Tuning an antibody against a cyanobacterial EF-hand protein

The starting design is an antibody Fv, a pair of heavy and light variable domains, sitting across a mostly helical surface of an EF-hand domain-containing protein from Cyanobacteriota. All structures and outcomes here are computed, not measured by experiment.

Target: MVTQIMVQPSSWVEAGIQIQKVRGLNLFKFTDELQTHLEMLLDKHKDNTLTEAEAAEFAGITELDRIFTLINARMIAESPVTTRDN

Starting design: VH: QVQLVQSGAEVKKPGASVKVSCKASGYSLSKYAINWMRQAPGQGLEWMGWISLVLSQTTYADKFQGRVTFTLDTSISTAYMELSRLRSDDTAVYYCARARGPLYSFMNGFDIWGQGTLVTVSS VL: DVVMTQSPLSLPVTLGQPASISCRSSQSLSSEDIVPVLHWYLQKPGQSPQLLIYLLFMLASGVPDRFSGSGSGTDFTLKISRVEAEDVGVYYCMQLNEYSATFGQGTKLEIK

Structure prediction before any mutation:
């Protein structure tokens, strides 16, 4: 049974996302483990050899990347560390 | 090292098509999005759209929809931009550029640019 | 569509002095469902554009720390603390989201 991230935690939400401090901001990045796994899925995607389960996993990781990219962008845009020039 | 090398300058007549190539070296073309821009003489930069194999997505800027096609040939590490039904106001230097990372990291800007290809459209 | 407006369009600067380039968007970049991001590029004379600053304030690889970016909402600024001869060129701001990108019209920085 496919579990939605909002119903129960995905293993990649717990194990695959870490916080990195950049100029005083807490920004999200993929752990090395998730990045390595993503590289494997990228190679299979290129070769059209993803299984049904791997395709679902790849879609999920792609959505995580989208979400955290957008969250990081908003964090940066609204950061108190970015000095306002009025 | 990591670079994008574009095909040479082209002179075309109105109504023709042009196909600009962009050869990648030092990285995998299949993992990074390629953006296409142009710059008319004495003018600023204009975004034409992008293509990502990994996201299975191609987006054309509205101004070019229906006239431009982006393709990739990963076997020779080359991206292509073809612009059809050329007009004199399509005279410009055309650039390909690589997004900073795979997937949605394209939102982090374009870190590698080709040298540009001048396309001149004149009667 | 978002329109990016730069000022000034021409910026003569004395070597060693600070410079400031403004970029204004027609819509707030930090609100709504689609969060566009802002980047700065430098196009030196006769060269391709190069990424200078990404995500508002992040220095691209190899860019010296005399460059800085700031801003919020609709108003964004690129600053050079001490202009050097190699800084001559046209500076472009660019907003980018997953659907589109828009460049400012450019600011030409020249040494007086």
């Amino acid at each position: 049974m496919v579990t939605q991230i909002m119903v129960q935690p995905s293993s990649w939400v717990e194990a695959g996302i870490q916080i990195q401090k950049v100029r005083g901001l807490n920004l999200f990045k993929f752990t090395d483990e998730l990045q390595t796994h993503l590289e494997m899925l990228l190679d299979k995607h290129k070769d059209n050899t993803l299984t049904e389960a791997e395709a679902a996993e790849f879609a999920g990781i792609t959505e995580l990347d989208r979400i955290f990219t957008l969250i990081n962008a908003r964090m940066i845009a609204e950061s108190p560390v970015t000095t306002r020039d009025n | 090292q990591v670079q994008l090398v574009q095909s040479g300058a082209e002179v075309k007549k109105p109504g023709a098509s042009v196909k600009v190539s962009c050869k990648a070296s030092g990285y995998s073309l299949s993992k990074y999005a390629i953006n296409w821009m142009r710059q008319a003489p004495g003018q600023g930069l204009e975004w034409m759209g992008w293509i990502s194999l990994v996201l299975s997505q191609t987006t054309y800027a509205d101004k070019f929809q229906g006239r431009v096609t982006f393709t990739l040939d990963t076997s020779i590490s080359t991206a292509y931009m073809e612009l059809s039904r050329l007009r004199s106001d399509d005279t410009a230097v055309y650039y390909c550029a690589r997004a900073r990372g795979p997937l949605y990291s394209f939102m982090n800007g374009f870190d590698i640019w080709g040298q540009g290809t001048l396309v001149t459209v004149s009667s | 569509d978002v329109v990016m407006t730069q000022s000034p369009l021409s910026l003569p600067v004395t070597l060693g002095q600070p410079a400031s380039i403004s970029c204004r968007s027609s819509q707030s970049l930090s609100s709504e469902d689609i969060v566009p991001v802002l980047h700065w590029y430098l196009q030196k004379p006769g060269q391709s554009p190069q990424l200078l600053i990404y995500l508002l304030f992040m220095l691209a690889s190899g860019v010296p720390d005399r460059f800085s970016g700031s801003g919020s909402g609709t108003d964004f600024t690129l600053k050079i603390s001490r202009v050097e001869a190699e800084d001559v060129g046209v500076y472009y701001c660019m907003q980018l989201n997953e659907y589109s990108a828009t460049f400012g019209q450019g600011t030409k920085l020249e040494i007086k």

Numbering runs sequentially along each chain, with no antibody scheme applied. In the heavy chain's third binding loop, CDR-H3, L103 rests against target L38 and D65, while Y104 lies along target T62, D65, R66 and T69. Heavy K31 forms salt bridges with target E39 and D43. The light chain's first loop covers target A73 and R74, its second gathers hydrophobic side chains around target I76, and its E98 pairs with target R66.

Each variant is built on and compared with the baseline, the best design so far.

Does light L56V sacrifice binding strength? Prediction: yes, it does, and the baseline stands. Light L56 sits against target I76, and with valine the model finds no reliable placement. Valine is also hydrophobic but shorter, so it may not reach far enough.

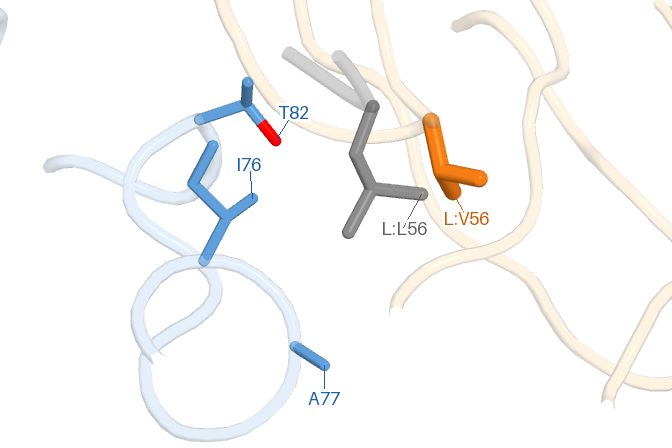
Light L56V, with the old side chain in gray, the new one in orange, and target I76, A77 and T82 in blue. Each close-up shows one of several predicted models, with close polar atoms joined by dashes; a bond that most other predictions lack is treated as absent in the text.

Could heavy V54A + S56T boost binding? Prediction: yes, it likely does, and the pair joins the baseline. Heavy V54 lies against target L42 and F58, whereas alanine makes a backbone hydrogen bond to target H45, and neighboring heavy L53 gains one too. Heavy 56 goes from no lasting contact to grazing that histidine. A smaller residue at 54 may let the loop settle closer, but this variant cannot separate the mutations.

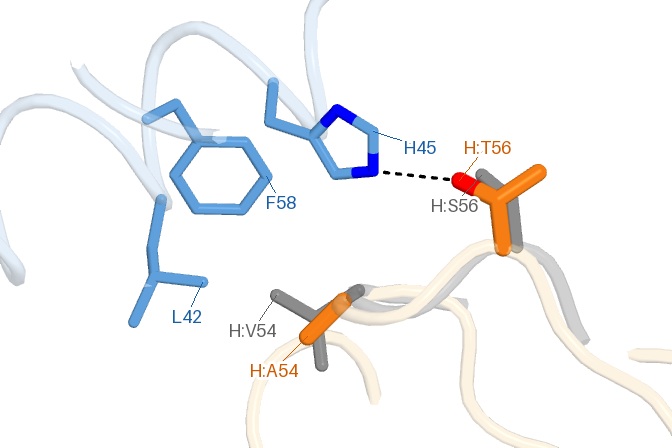
Heavy V54A + S56T, with target L42, H45 and F58.

Is the heavy N108H variant worse at binding than the baseline? Prediction: no, they are comparable, and asparagine stays. Neither side chain holds a steady contact with the target, which fits the level result.

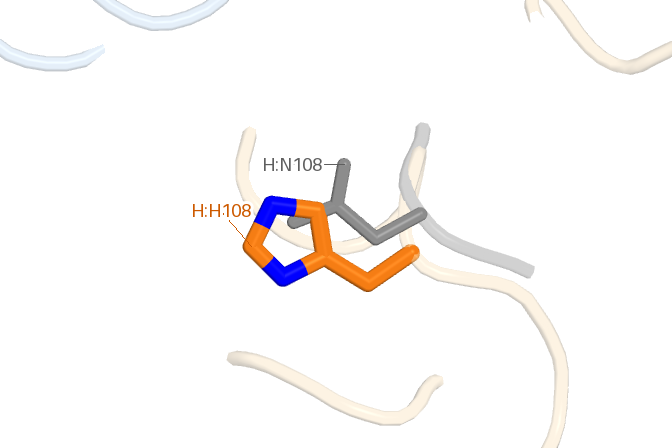
Heavy N108H, with no target residue close enough to draw.

Is heavy Y104E a gain-of-affinity mutation? Prediction: no, it reduces affinity sharply. The tyrosine spreads along a target helix and makes a backbone hydrogen bond to its D65. Glutamate yields no dependable pose, plausibly because it removes the broad ring and brings a negative charge near that aspartate.

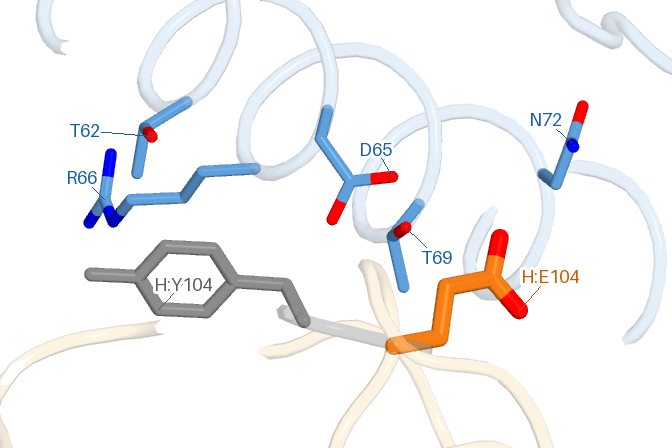
Heavy Y104E laid onto the earlier pose, with target T62, D65, R66, T69 and N72.

Does heavy A54F sacrifice binding strength? Prediction: yes, a great deal of it. Alanine has its backbone hydrogen bond to target H45, while phenylalanine leaves the binding geometry uncertain. Despite the hydrophobic target L42 and F58 nearby, there seems to be too little room for a ring.

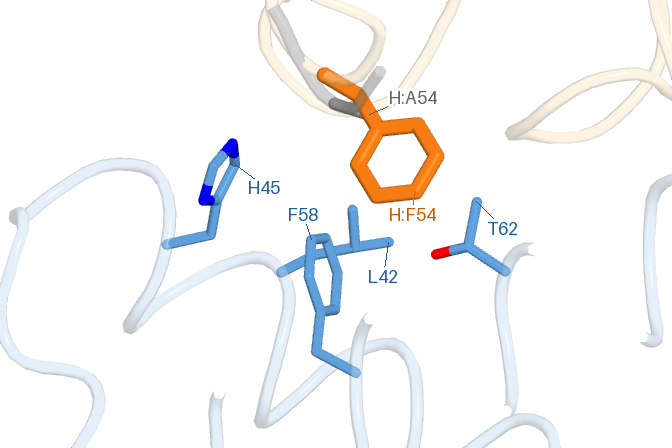
Heavy A54F, with target L42, H45, F58 and T62.

Could heavy Y104H + light M58N boost binding? Prediction: no, it likely reduces binding, and neither is kept. Histidine retains the backbone bond to target D65, adds another hydrogen bond there and preserves most of the packing, but loses target T62. Light M58 rests on target V22, which asparagine only brushes. Either loss of packing, or both, could be responsible.

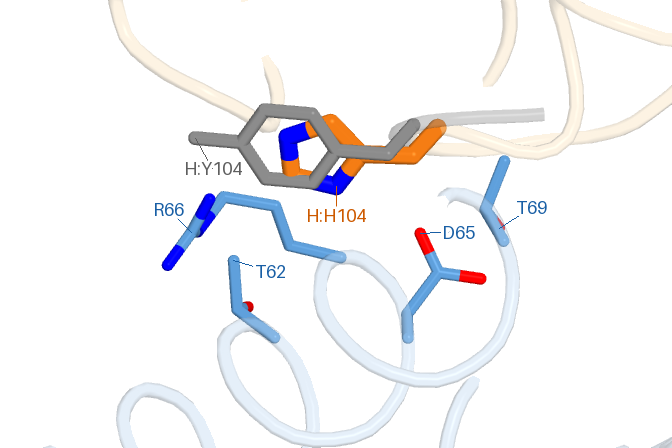
Heavy Y104H, with target T62, D65, R66 and T69.

Is the heavy P102R variant worse at binding than the baseline? Prediction: no, it is better, and it becomes the baseline. Proline only skims target D65, whereas arginine forms a salt bridge with target E39 and leans on target L42. Its long stem and positive tip appear to suit a helix with acidic and hydrophobic residues side by side. The gain comes even though light F57 loses a backbone hydrogen bond to target R23.

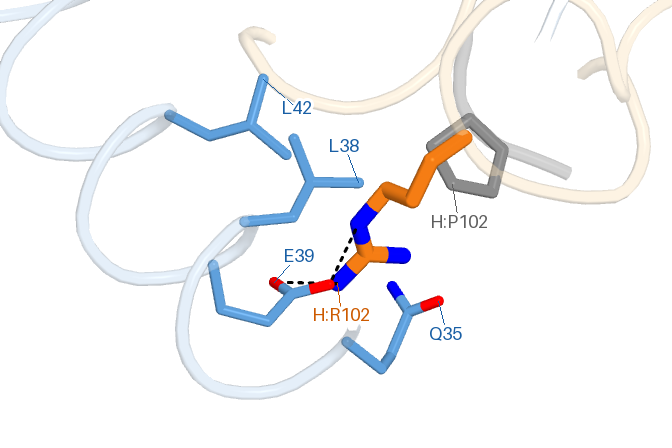
Heavy P102R, with target Q35, L38, E39 and L42.

Is heavy A99S a gain-of-affinity mutation? Prediction: no, affinity falls steeply. Heavy A99 has no stable contact with the target, yet serine leaves the complex without a convincing pose. The contacts do not explain this, though an effect on the shape of CDR-H3 is possible.

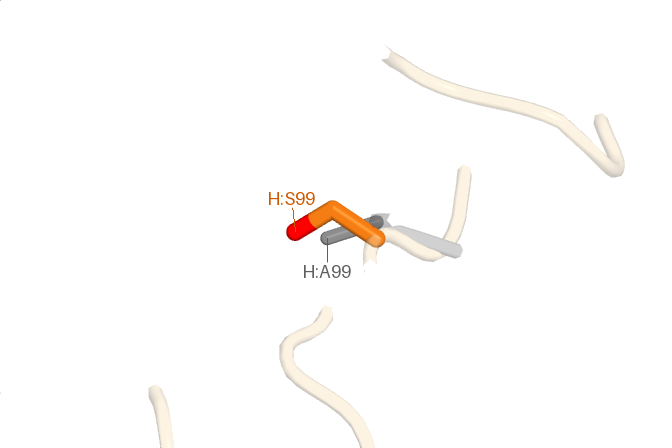
Heavy A99S laid onto the earlier pose, with no target residue close enough to draw.

Does heavy Y104P sacrifice binding strength? Prediction: yes, severely. Tyrosine's contacts along the target helix from T62 to T69 give way to an unsettled model. Proline has no aromatic face and no backbone NH, and it restricts the loop, so it could disrupt both the packing and the bond to target D65.

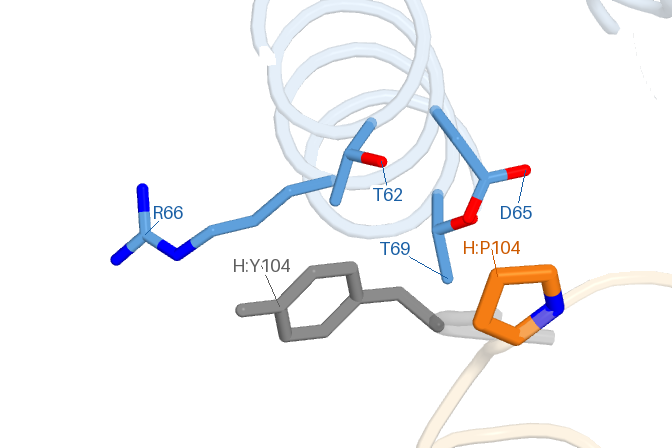
Heavy Y104P laid onto the earlier pose, with target T62, D65, R66 and T69.

Could heavy L55P + L103Y boost binding? Prediction: no, it likely weakens binding greatly. In the baseline, heavy L55 just grazes target T62, and heavy L103 nestles against target L38, T62 and D65. The variant cannot be placed with confidence. Proline may distort its loop or tyrosine may crowd the helices, and the pairing leaves the cause open.

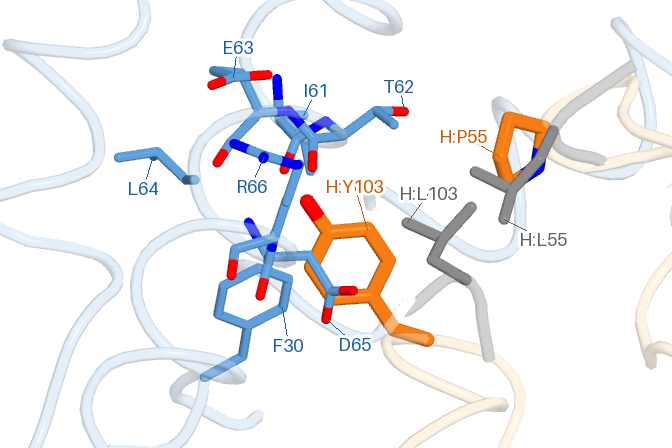
Heavy L55P + L103Y laid onto the earlier pose, with target F30 and I61 through R66.

Is the heavy A54V variant worse at binding than the baseline? Prediction: yes, far worse. Alanine's backbone bond to target H45 is replaced by no trustworthy pose at all. Together with the phenylalanine result, this suggests that the position favors a small residue. Valine does fit in the starting design, so its cost may depend on heavy T56 and R102, both added since.

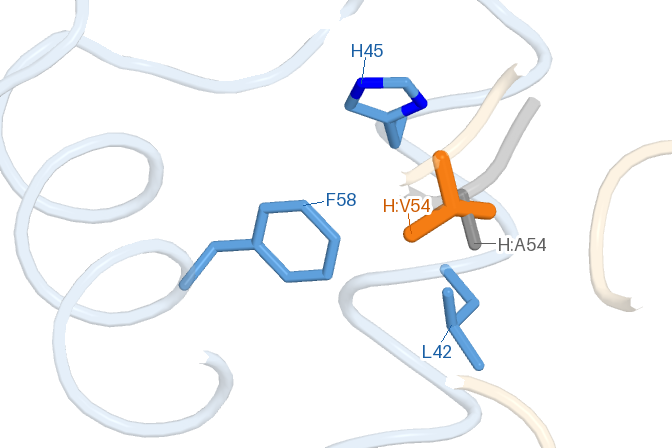
Heavy A54V, with target L42, H45 and F58.

Is heavy L53F a gain-of-affinity mutation? Prediction: yes, affinity improves, and the mutation is carried forward. Like leucine, phenylalanine touches target K46 and makes a backbone hydrogen bond to target H45, but it also presses against that histidine. The flat ring probably covers this spot more fully. Light F57 also regains its backbone bond to target R23.

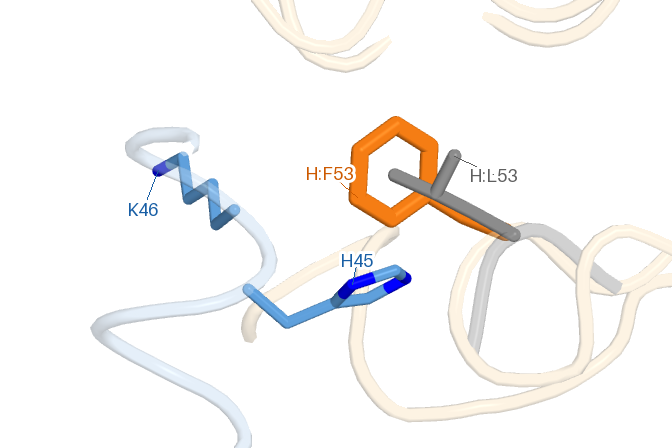
Heavy L53F, with target H45 and K46.

Does heavy L103Q sacrifice binding strength? Prediction: yes, the loss is large. Leucine sits against target L38 and D65, while glutamine produces no well-defined complex. The two are of broadly similar size, so the likely problem is a polar amide in a place suited to hydrocarbon.

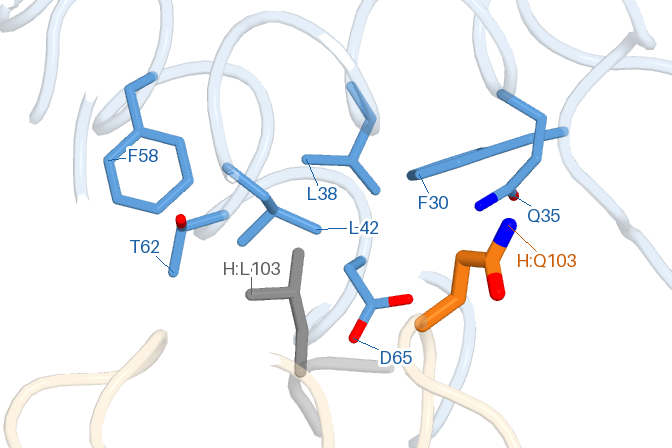
Heavy L103Q laid onto the earlier pose, with target residues including L38, F58, T62 and D65.

Could light S30G + L56V boost binding? Prediction: no, binding likely drops a long way. Light S30 lightly touches target R74, and light L56 now meets target I76 and T82. With both changed, the pose is unreliable. L56V is unfavorable alone in the starting design, and glycine may add to the damage by loosening its loop, but its share is not isolated.

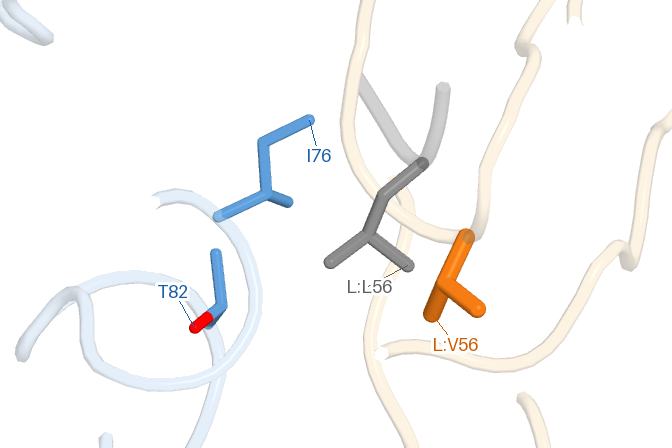
Light L56V, with target I76 and T82.

Is the light P36S variant worse at binding than the baseline? Prediction: no, it is better, and serine is kept. Proline makes no lasting contact, and serine only brushes target A77. The larger change is nearby, where light S30 gains hydrogen bonds to target R74 and E78 and rests against the latter, although light F57 again loses its bond to target R23. Removing the rigid proline may let the loop adjust to the helix.

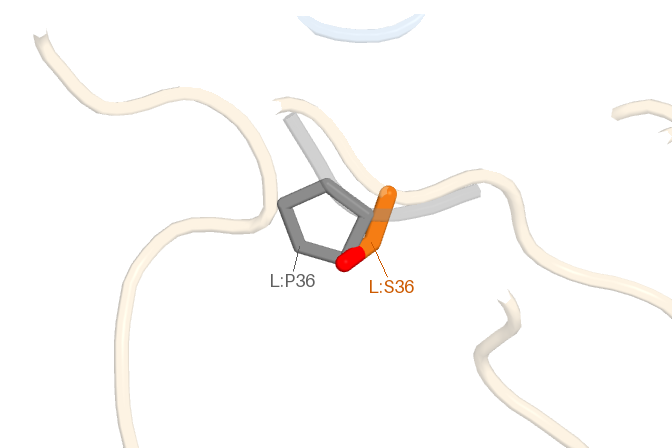
Light P36S, with no target residue close enough to draw.

The best design overall carries heavy L53F + V54A + S56T + P102R and light P36S. It has a confidently modelled interface and is predicted to bind far better than the start.

Final design: VH: QVQLVQSGAEVKKPGASVKVSCKASGYSLSKYAINWMRQAPGQGLEWMGWISFALTQTTYADKFQGRVTFTLDTSISTAYMELSRLRSDDTAVYYCARARGRLYSFMNGFDIWGQGTLVTVSS VL: DVVMTQSPLSLPVTLGQPASISCRSSQSLSSEDIVSVLHWYLQKPGQSPQLLIYLLFMLASGVPDRFSGSGSGTDFTLKISRVEAEDVGVYYCMQLNEYSATFGQGTKLEIK

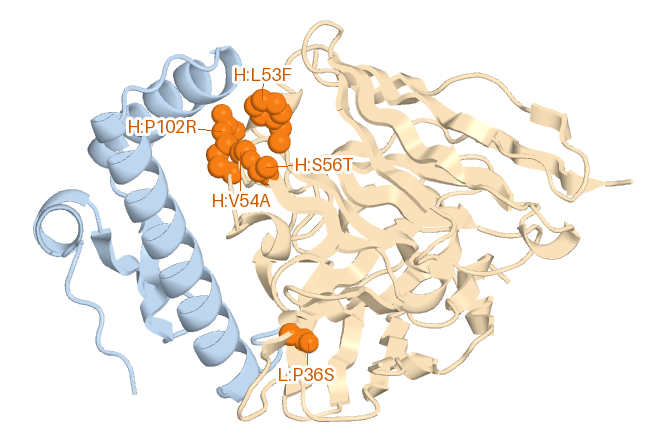
The final complex, with the target in pale blue, the binder in pale orange and side chains that differ from the start as orange spheres.

So what does this target want from a binder? In CDR-H3, the predictions favor a long, positive side chain at heavy 102, joining heavy K31 at target E39, then leucine at 103 against target L38 and tyrosine at 104 along the T62 to T69 helix. Around target H45, they favor an aromatic ring at heavy 53 beside a small residue at 54.

On the light chain, they favor hydrophobic cover for target I76, with leucine preferred to valine at 56. Serine does better than proline at light 36, apparently by helping light S30 bond to target R74 and E78.

The changes they disfavor are added bulk at heavy 54, a polar amide at heavy 103, and glutamate or proline at heavy 104. Heavy A99 is also best kept, since even a small change away from the contacts can carry a large predicted cost.